Side-chain variants of a minibinder against RsfS

The target is the ribosomal silencing factor RsfS from Gammaproteobacteria, and the binder is a helical miniprotein of 77 residues.

Target sequence: MQIDALKTLVIEALEDVKANDITMLDVSRLTSVTDWMVVASGTSSRHISALANSVITAAKENGVPPLGVEGENGADWVLVDLGDLVVHLMLPQTRELYDLERLWADLPTDSTDVGAGECAEDGAEEVGEEVKA

Starting design: PSPAEIRRRIRALERLVASFLKFAELARGNKEALERILMIAEVPVDGLKEAAGGNYTERSKELLRRFYRLKEELENQ

Here is the predicted structure of the unmutated complex.
Amino acid sequence: MQIDALKTLVIEALEDVKANDITMLDVSRLTSVTDWMVVASGTSSRHISALANSVITAAKENGVPPLGVEGENGADWVLVDLGDLVVHLMLPQTRELYDLERLWADLPTDSTDVGAGECAEDGAEEVGEEVKA
Amino acid sequence: PSPAEIRRRIRALERLVASFLKFAELARGNKEALERILMIAEVPVDGLKEAAGGNYTERSKELLRRFYRLKEELENQ
Repeated sequence: MQIDALKTLVIEALEDVKANDITMLDVSRLTSVTDWMVVASGTSSRHISALANSVITAAKENGVPPLGVEGENGADWVLVDLGDLVVHLMLPQTRELYDLERLWADLPTDSTDVGAGECAEDGAEEVGEEVKA
Repeated sequence: PSPAEIRRRIRALERLVASFLKFAELARGNKEALERILMIAEVPVDGLKEAAGGNYTERSKELLRRFYRLKEELENQ
């Protein structure tokens, strides 16, 4: 599936359940481990669960079954891993999510760390990350 | 959950933890930034521990070691 289509799919799934503050972060230049992080807020633990289910259902219907869902119990933070795109769902009182977005924007996009997609695939800082499949 | 599904979850969590550790490395020298990144990383770290059920891969062991090393570094600031 094309990444642009996946991004649209996720945004629409989140909007259907009225997610707050949907933000898309292109992290491909910071690391080659994943390409996009989507951050959104729900007003309650139950709302976050509904948001997660909406994303999961939409992804499955479009042939992108989630690799995993983390944080469901506890409900302060739920993470839905779609591979090339990761969705983070948080409570609004966790305004750190918003600060975290700015934090990532302030991180040096150090081209010497070569987020440009070549070096990180071969010799990533994780020795066991040598998978080219 | 099947063994294949568990293995897939572990692989995905290892990639996420590695990503957060990369962000933490970039944030070294900024105590508040490092602290926030490591707090967020606890989510996939906890998931990794749960999925492994005591049977950690070598990659998972290395990632967890790096995570706790960065937390210790934070305390030395």

The starting design meets the target with its first two helices. On helix 1, binder R8 and A12 rest on target L67, while binder R9 and L13 meet target E70. Further along, binder L16, S19, F23 and L26 cover a mostly nonpolar stretch of strands and loops. On helix 2, binder A33 and I37 lie against target L103, and binder I40 and V43 against target W77.

All structures and outcomes here come from computation, not experiment. Each variant is made from the best design so far, called the parent, and compared with it.

R15F replaces a helix 1 arginine that only grazes target V33. The binder with R15F is predicted to underperform the parent. It has no reliable modelled pose, and so faint an original contact does not explain the loss.

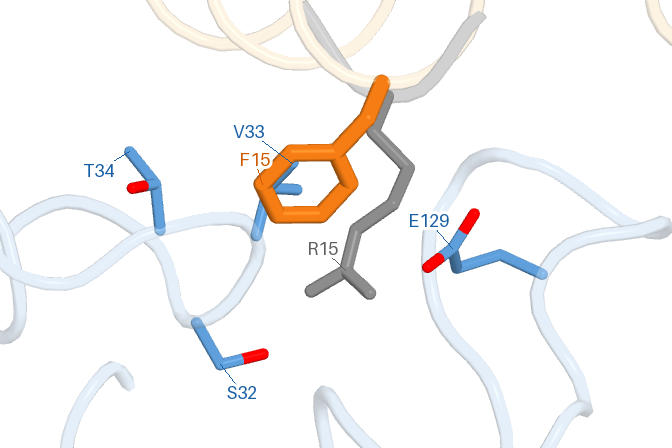
R15F laid onto the parent's pose near target S32, V33 and T34, with the old side chain gray, the new one orange and target residues blue. Throughout, dashed lines are the polar contacts of just the one model drawn; only those that persist from model to model count as bonds in the text.

R59M changes a helix 3 arginine that has no consistent contact with the target. The modelled complex bearing R59M is likely looser than the parent's. The binder's placement becomes uncertain, for reasons the contacts do not reveal.

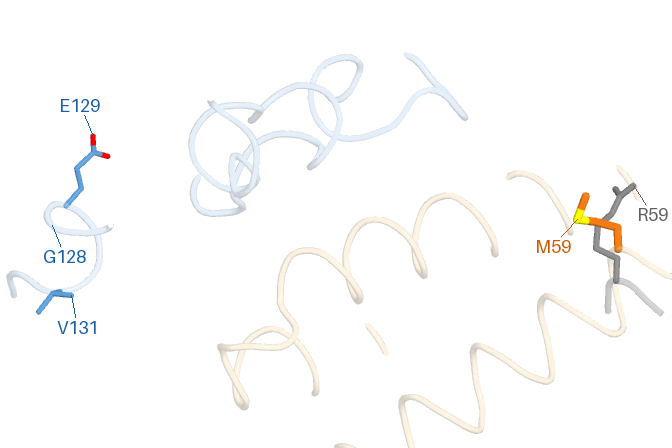
R59M with target G128, E129 and V131.

L16H puts histidine in place of a helix 1 leucine that sits on target strand residues L79, D81 and V86. Introducing L16H is expected to lower binding. No dependable pose emerges. A polar ring is probably a poor substitute for leucine on this largely nonpolar patch.

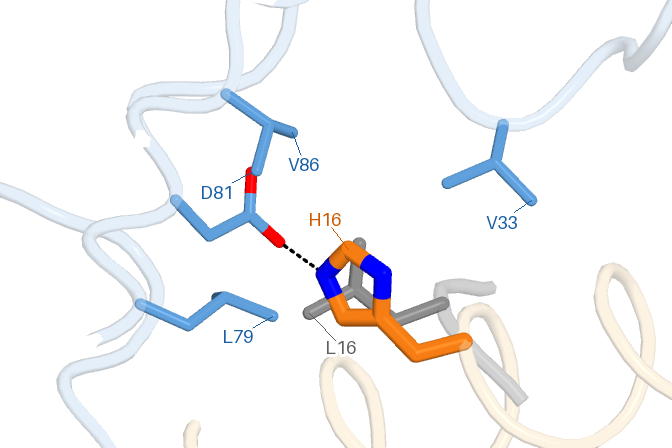
L16H with target V33, L79, D81 and V86.

S19I enlarges a helix 1 serine that touches target V33. With this change, predicted binding goes up, and the variant becomes the parent. The isoleucine lies against target V33 and T34, and the binder shifts. Binder R15 now reaches target L67, forms a salt bridge with target D81 and hydrogen-bonds to the backbone of target G83, while binder A12 and L16 leave target L67 and L79, respectively. A branched hydrophobic side chain probably covers this loop better, and the arginine's new contacts may also help.

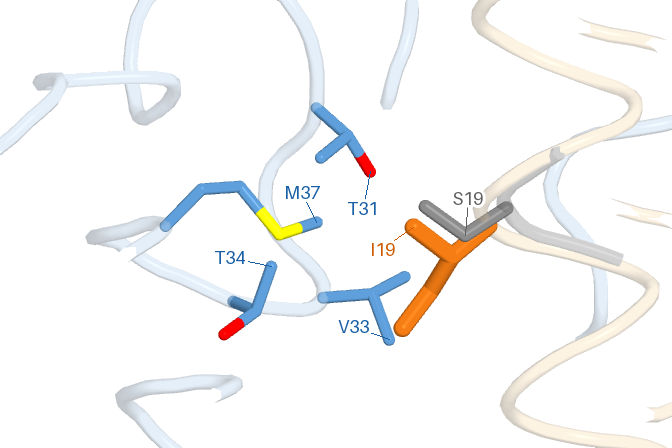
S19I with target T31, V33, T34 and M37.

L16R changes the helix 1 leucine that now rests on target D81. Once L16R is made, the computed interaction is severely undermined. The binder cannot be placed with confidence. Taken with the histidine variant, this suggests that the site prefers a nonpolar side chain despite the nearby acid.

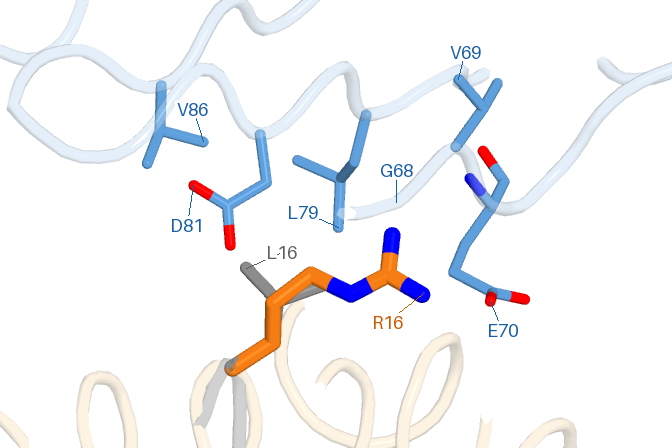
L16R laid onto the parent's pose, with target E70, L79, D81 and V86.

F23L trims a helix 1 phenylalanine nestled among target V27, L30, T31, M37, W104 and L107. The binder with F23L falls short of the parent in predicted binding. Of those target residues, leucine keeps only L30, W104 and L107, and binder R36 also comes off target Y98. The smaller side chain seems unable to span the pocket.

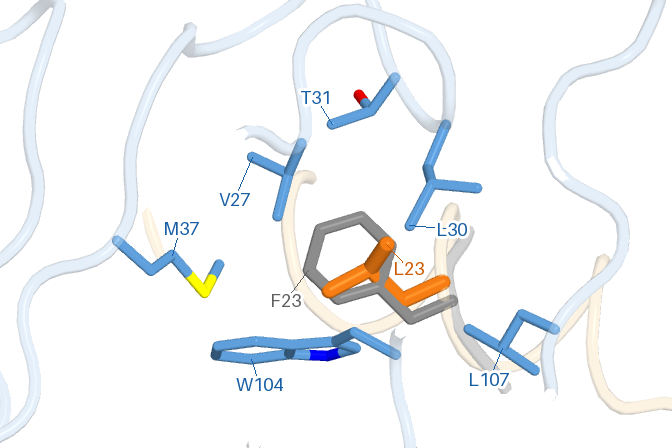
F23L with target V27, L30, T31, M37, W104 and L107.

P44F replaces a helix 2 proline that just brushes target L79. The modelled complex bearing P44F is likely tighter than the parent's, so the change is carried forward. The ring settles on target W77 and L79. Binder L16 moves from target D81 back to L79, and binder F20 gains target M37 and L100, while binder K22 and L26 lose target D110 and P108, respectively. The ring probably fills out the hydrophobic interface, and removing proline may also steady the helix.

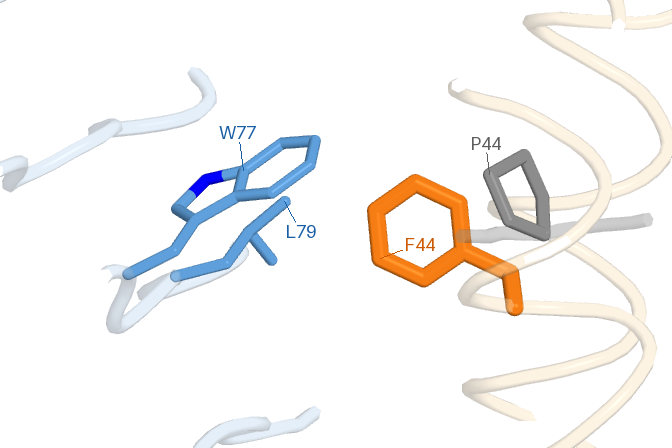
P44F with target W77 and L79.

F44R swaps that ring, seated on target W77 and L79, for arginine. Introducing F44R is predicted to lower binding sharply. The arginine only skims target E70, G71 and W77. Elsewhere, binder K22 gains target L30 and binder F23 loses target T31. The likely cost is the lost aromatic packing, with no salt bridge formed in its place.

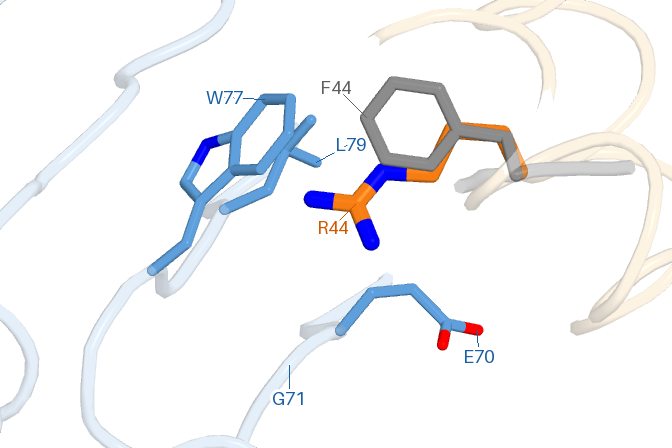
F44R with target E70, G71, W77 and L79.

K22N shortens a helix 1 lysine that leans on target T31. With asparagine here, computed binding goes down. The new side chain hydrogen-bonds to the same threonine, and the pose shifts. That bond apparently does not make up for the lysine's reach or charge.

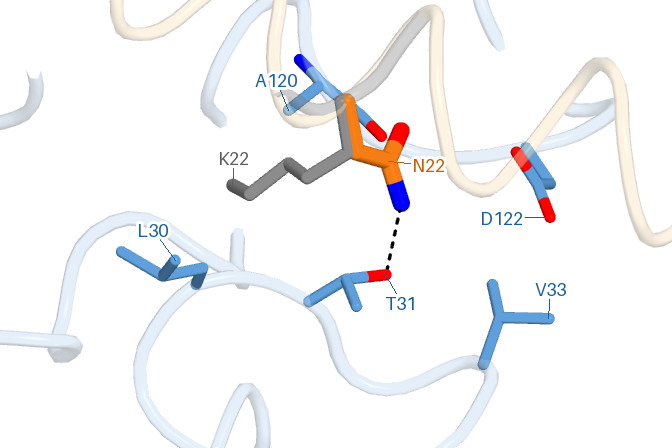
K22N, with the parent laid onto the new pose, near target L30, T31 and V33.

R9N removes the helix 1 arginine that forms a salt bridge with target E70. Once R9N is made, the predicted interaction is greatly weakened. No convincing pose remains. Asparagine is short and neutral, so the loss of the charge pair is the probable cause.

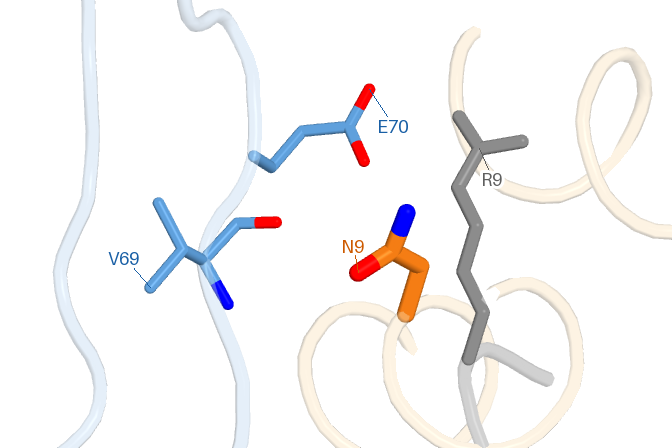
R9N with target V69 and E70.

I37L alters the branching of a helix 2 isoleucine that presses on target L103 and L107. The binder with I37L is predicted to trail the parent by a wide margin. Leucine touches the same residues, while binder L26 regains target P108 and binder F20 loses target L100. These small differences do not fully explain the drop, though leucine's shape may fit awkwardly in a tight space.

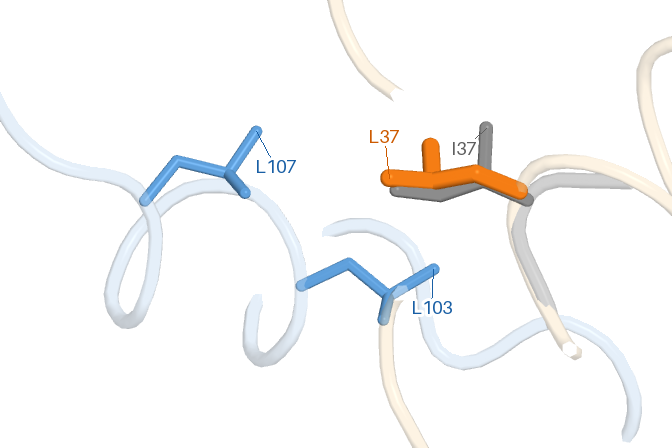
I37L with target L103 and L107.

F23E puts glutamate in place of the helix 1 ring held among target V27, L30, T31, M37 and L107. The modelled complex bearing F23E is likely far looser than the parent's. Its geometry is left uncertain. Like leucine, glutamate probably underfills the pocket, and it also brings a charge into nonpolar surroundings.

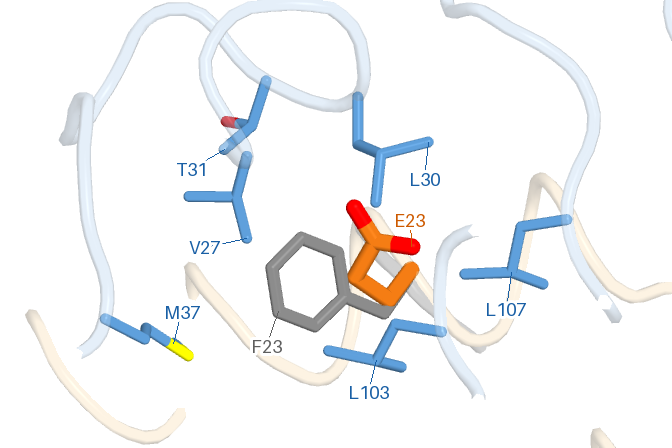
F23E laid onto the parent's pose, with target V27, L30, T31, M37, L103 and L107.

I37A cuts the helix 2 isoleucine on target L103 and L107 back to a methyl group. Introducing I37A is expected to raise binding greatly, and this variant becomes the parent. Alanine keeps only target L103, but the binder resettles so that its I19 adds target T31 and M37 and its L26 reaches target P108. Together with the leucine result, this suggests that bulk here keeps helix 1 from seating fully.

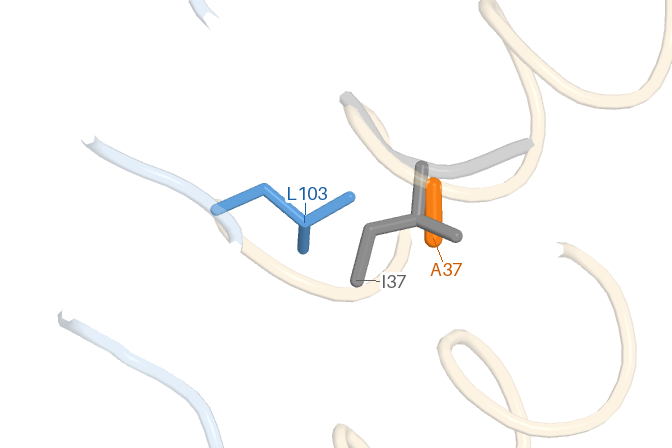
I37A, with the parent laid onto the new pose, beside target L103.

A18G changes a helix 1 alanine that makes no lasting contact with the target. Predicted binding stays about where it was, and the parent is kept. Glycine makes no stable contact either. Binder I19 loses target T31 and M37, and binder K22 also leaves target T31, so those contacts alone may not account for the gain from I37A.

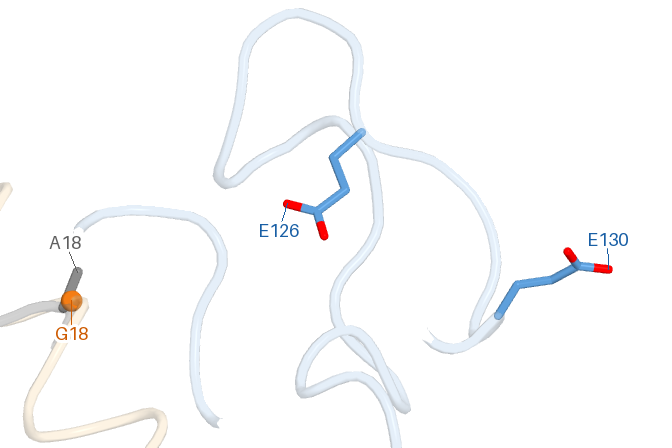
A18G with target E126 and E130.

E14D shortens a helix 1 glutamate that has no regular partner on the target. Once E14D is made, the computed interaction is essentially preserved, and the parent stays. Aspartate also finds no partner, and binder I19 slips off target T31. Keeping the same charge outside the interface presumably disturbs little.

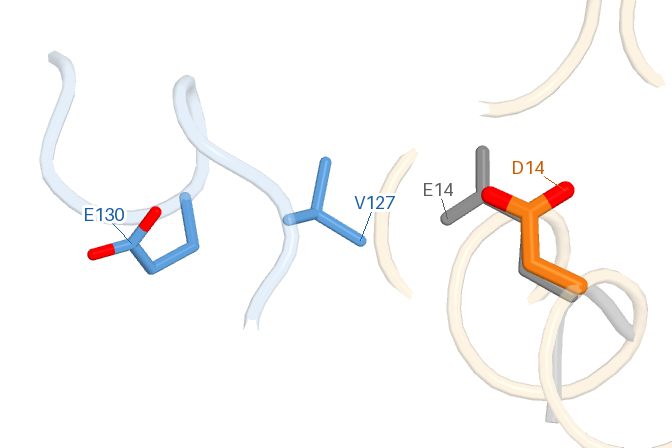
E14D with target V127 and E130.

R36M replaces a helix 2 arginine that hydrogen-bonds to the backbone of target L97 and Y98, lies along target Y98, D99 and L103, and sits near the like charge of target R102. The binder with R36M roughly matches the parent in predicted binding, and the change is not kept. Methionine retains the packing, and binder M39 gains target L97. Relief from charge repulsion may offset the lost hydrogen bonds.

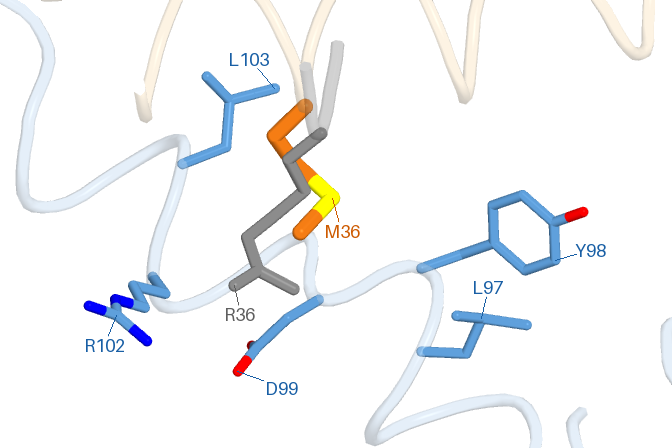
R36M with target L97, Y98, D99, R102 and L103.

The best design carries S19I, I37A and P44F. It is predicted to bind far better than the starting design, and its interface is modelled with confidence.

Final design: PSPAEIRRRIRALERLVAIFLKFAELARGNKEALERALMIAEVFVDGLKEAAGGNYTERSKELLRRFYRLKEELENQ

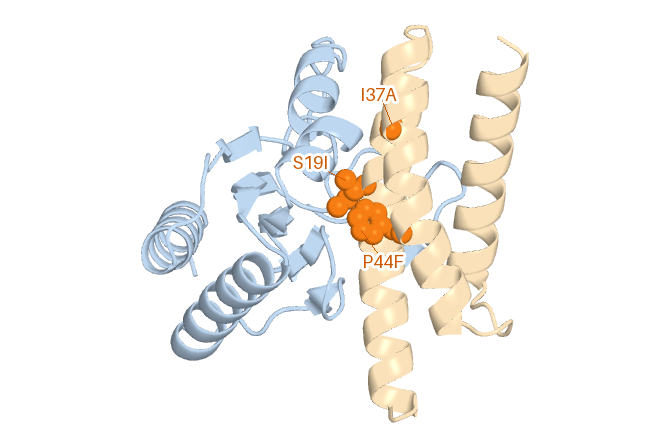
The final complex, with the target pale blue, the binder pale orange and the side chains changed by S19I, I37A and P44F as orange spheres.

For this target, the predictions favor a broad hydrophobic face supported by salt bridges. On binder helix 1, that means leucine at 16 against target L79, a branched nonpolar residue at 19 on the target loop around V33, and an aromatic ring at 23 in the pocket lined by target V27, L30, M37 and L107. Binder arginines at 9 and 15 pair with target E70 and D81, respectively, and lysine is preferred to asparagine at 22. On helix 2, the predictions favor an aromatic ring at 44 over target W77 and L79, and a small residue at 37 against target L103.

The changes tried at binder positions 14, 18 and 36 make little computed difference, although R59M suggests that a position without steady contacts is not always free to vary. The predictions disfavor polar or charged side chains at binder positions 16, 23 and 44, a smaller residue at 23, bulk at 37, and loss of the positive charge at 9.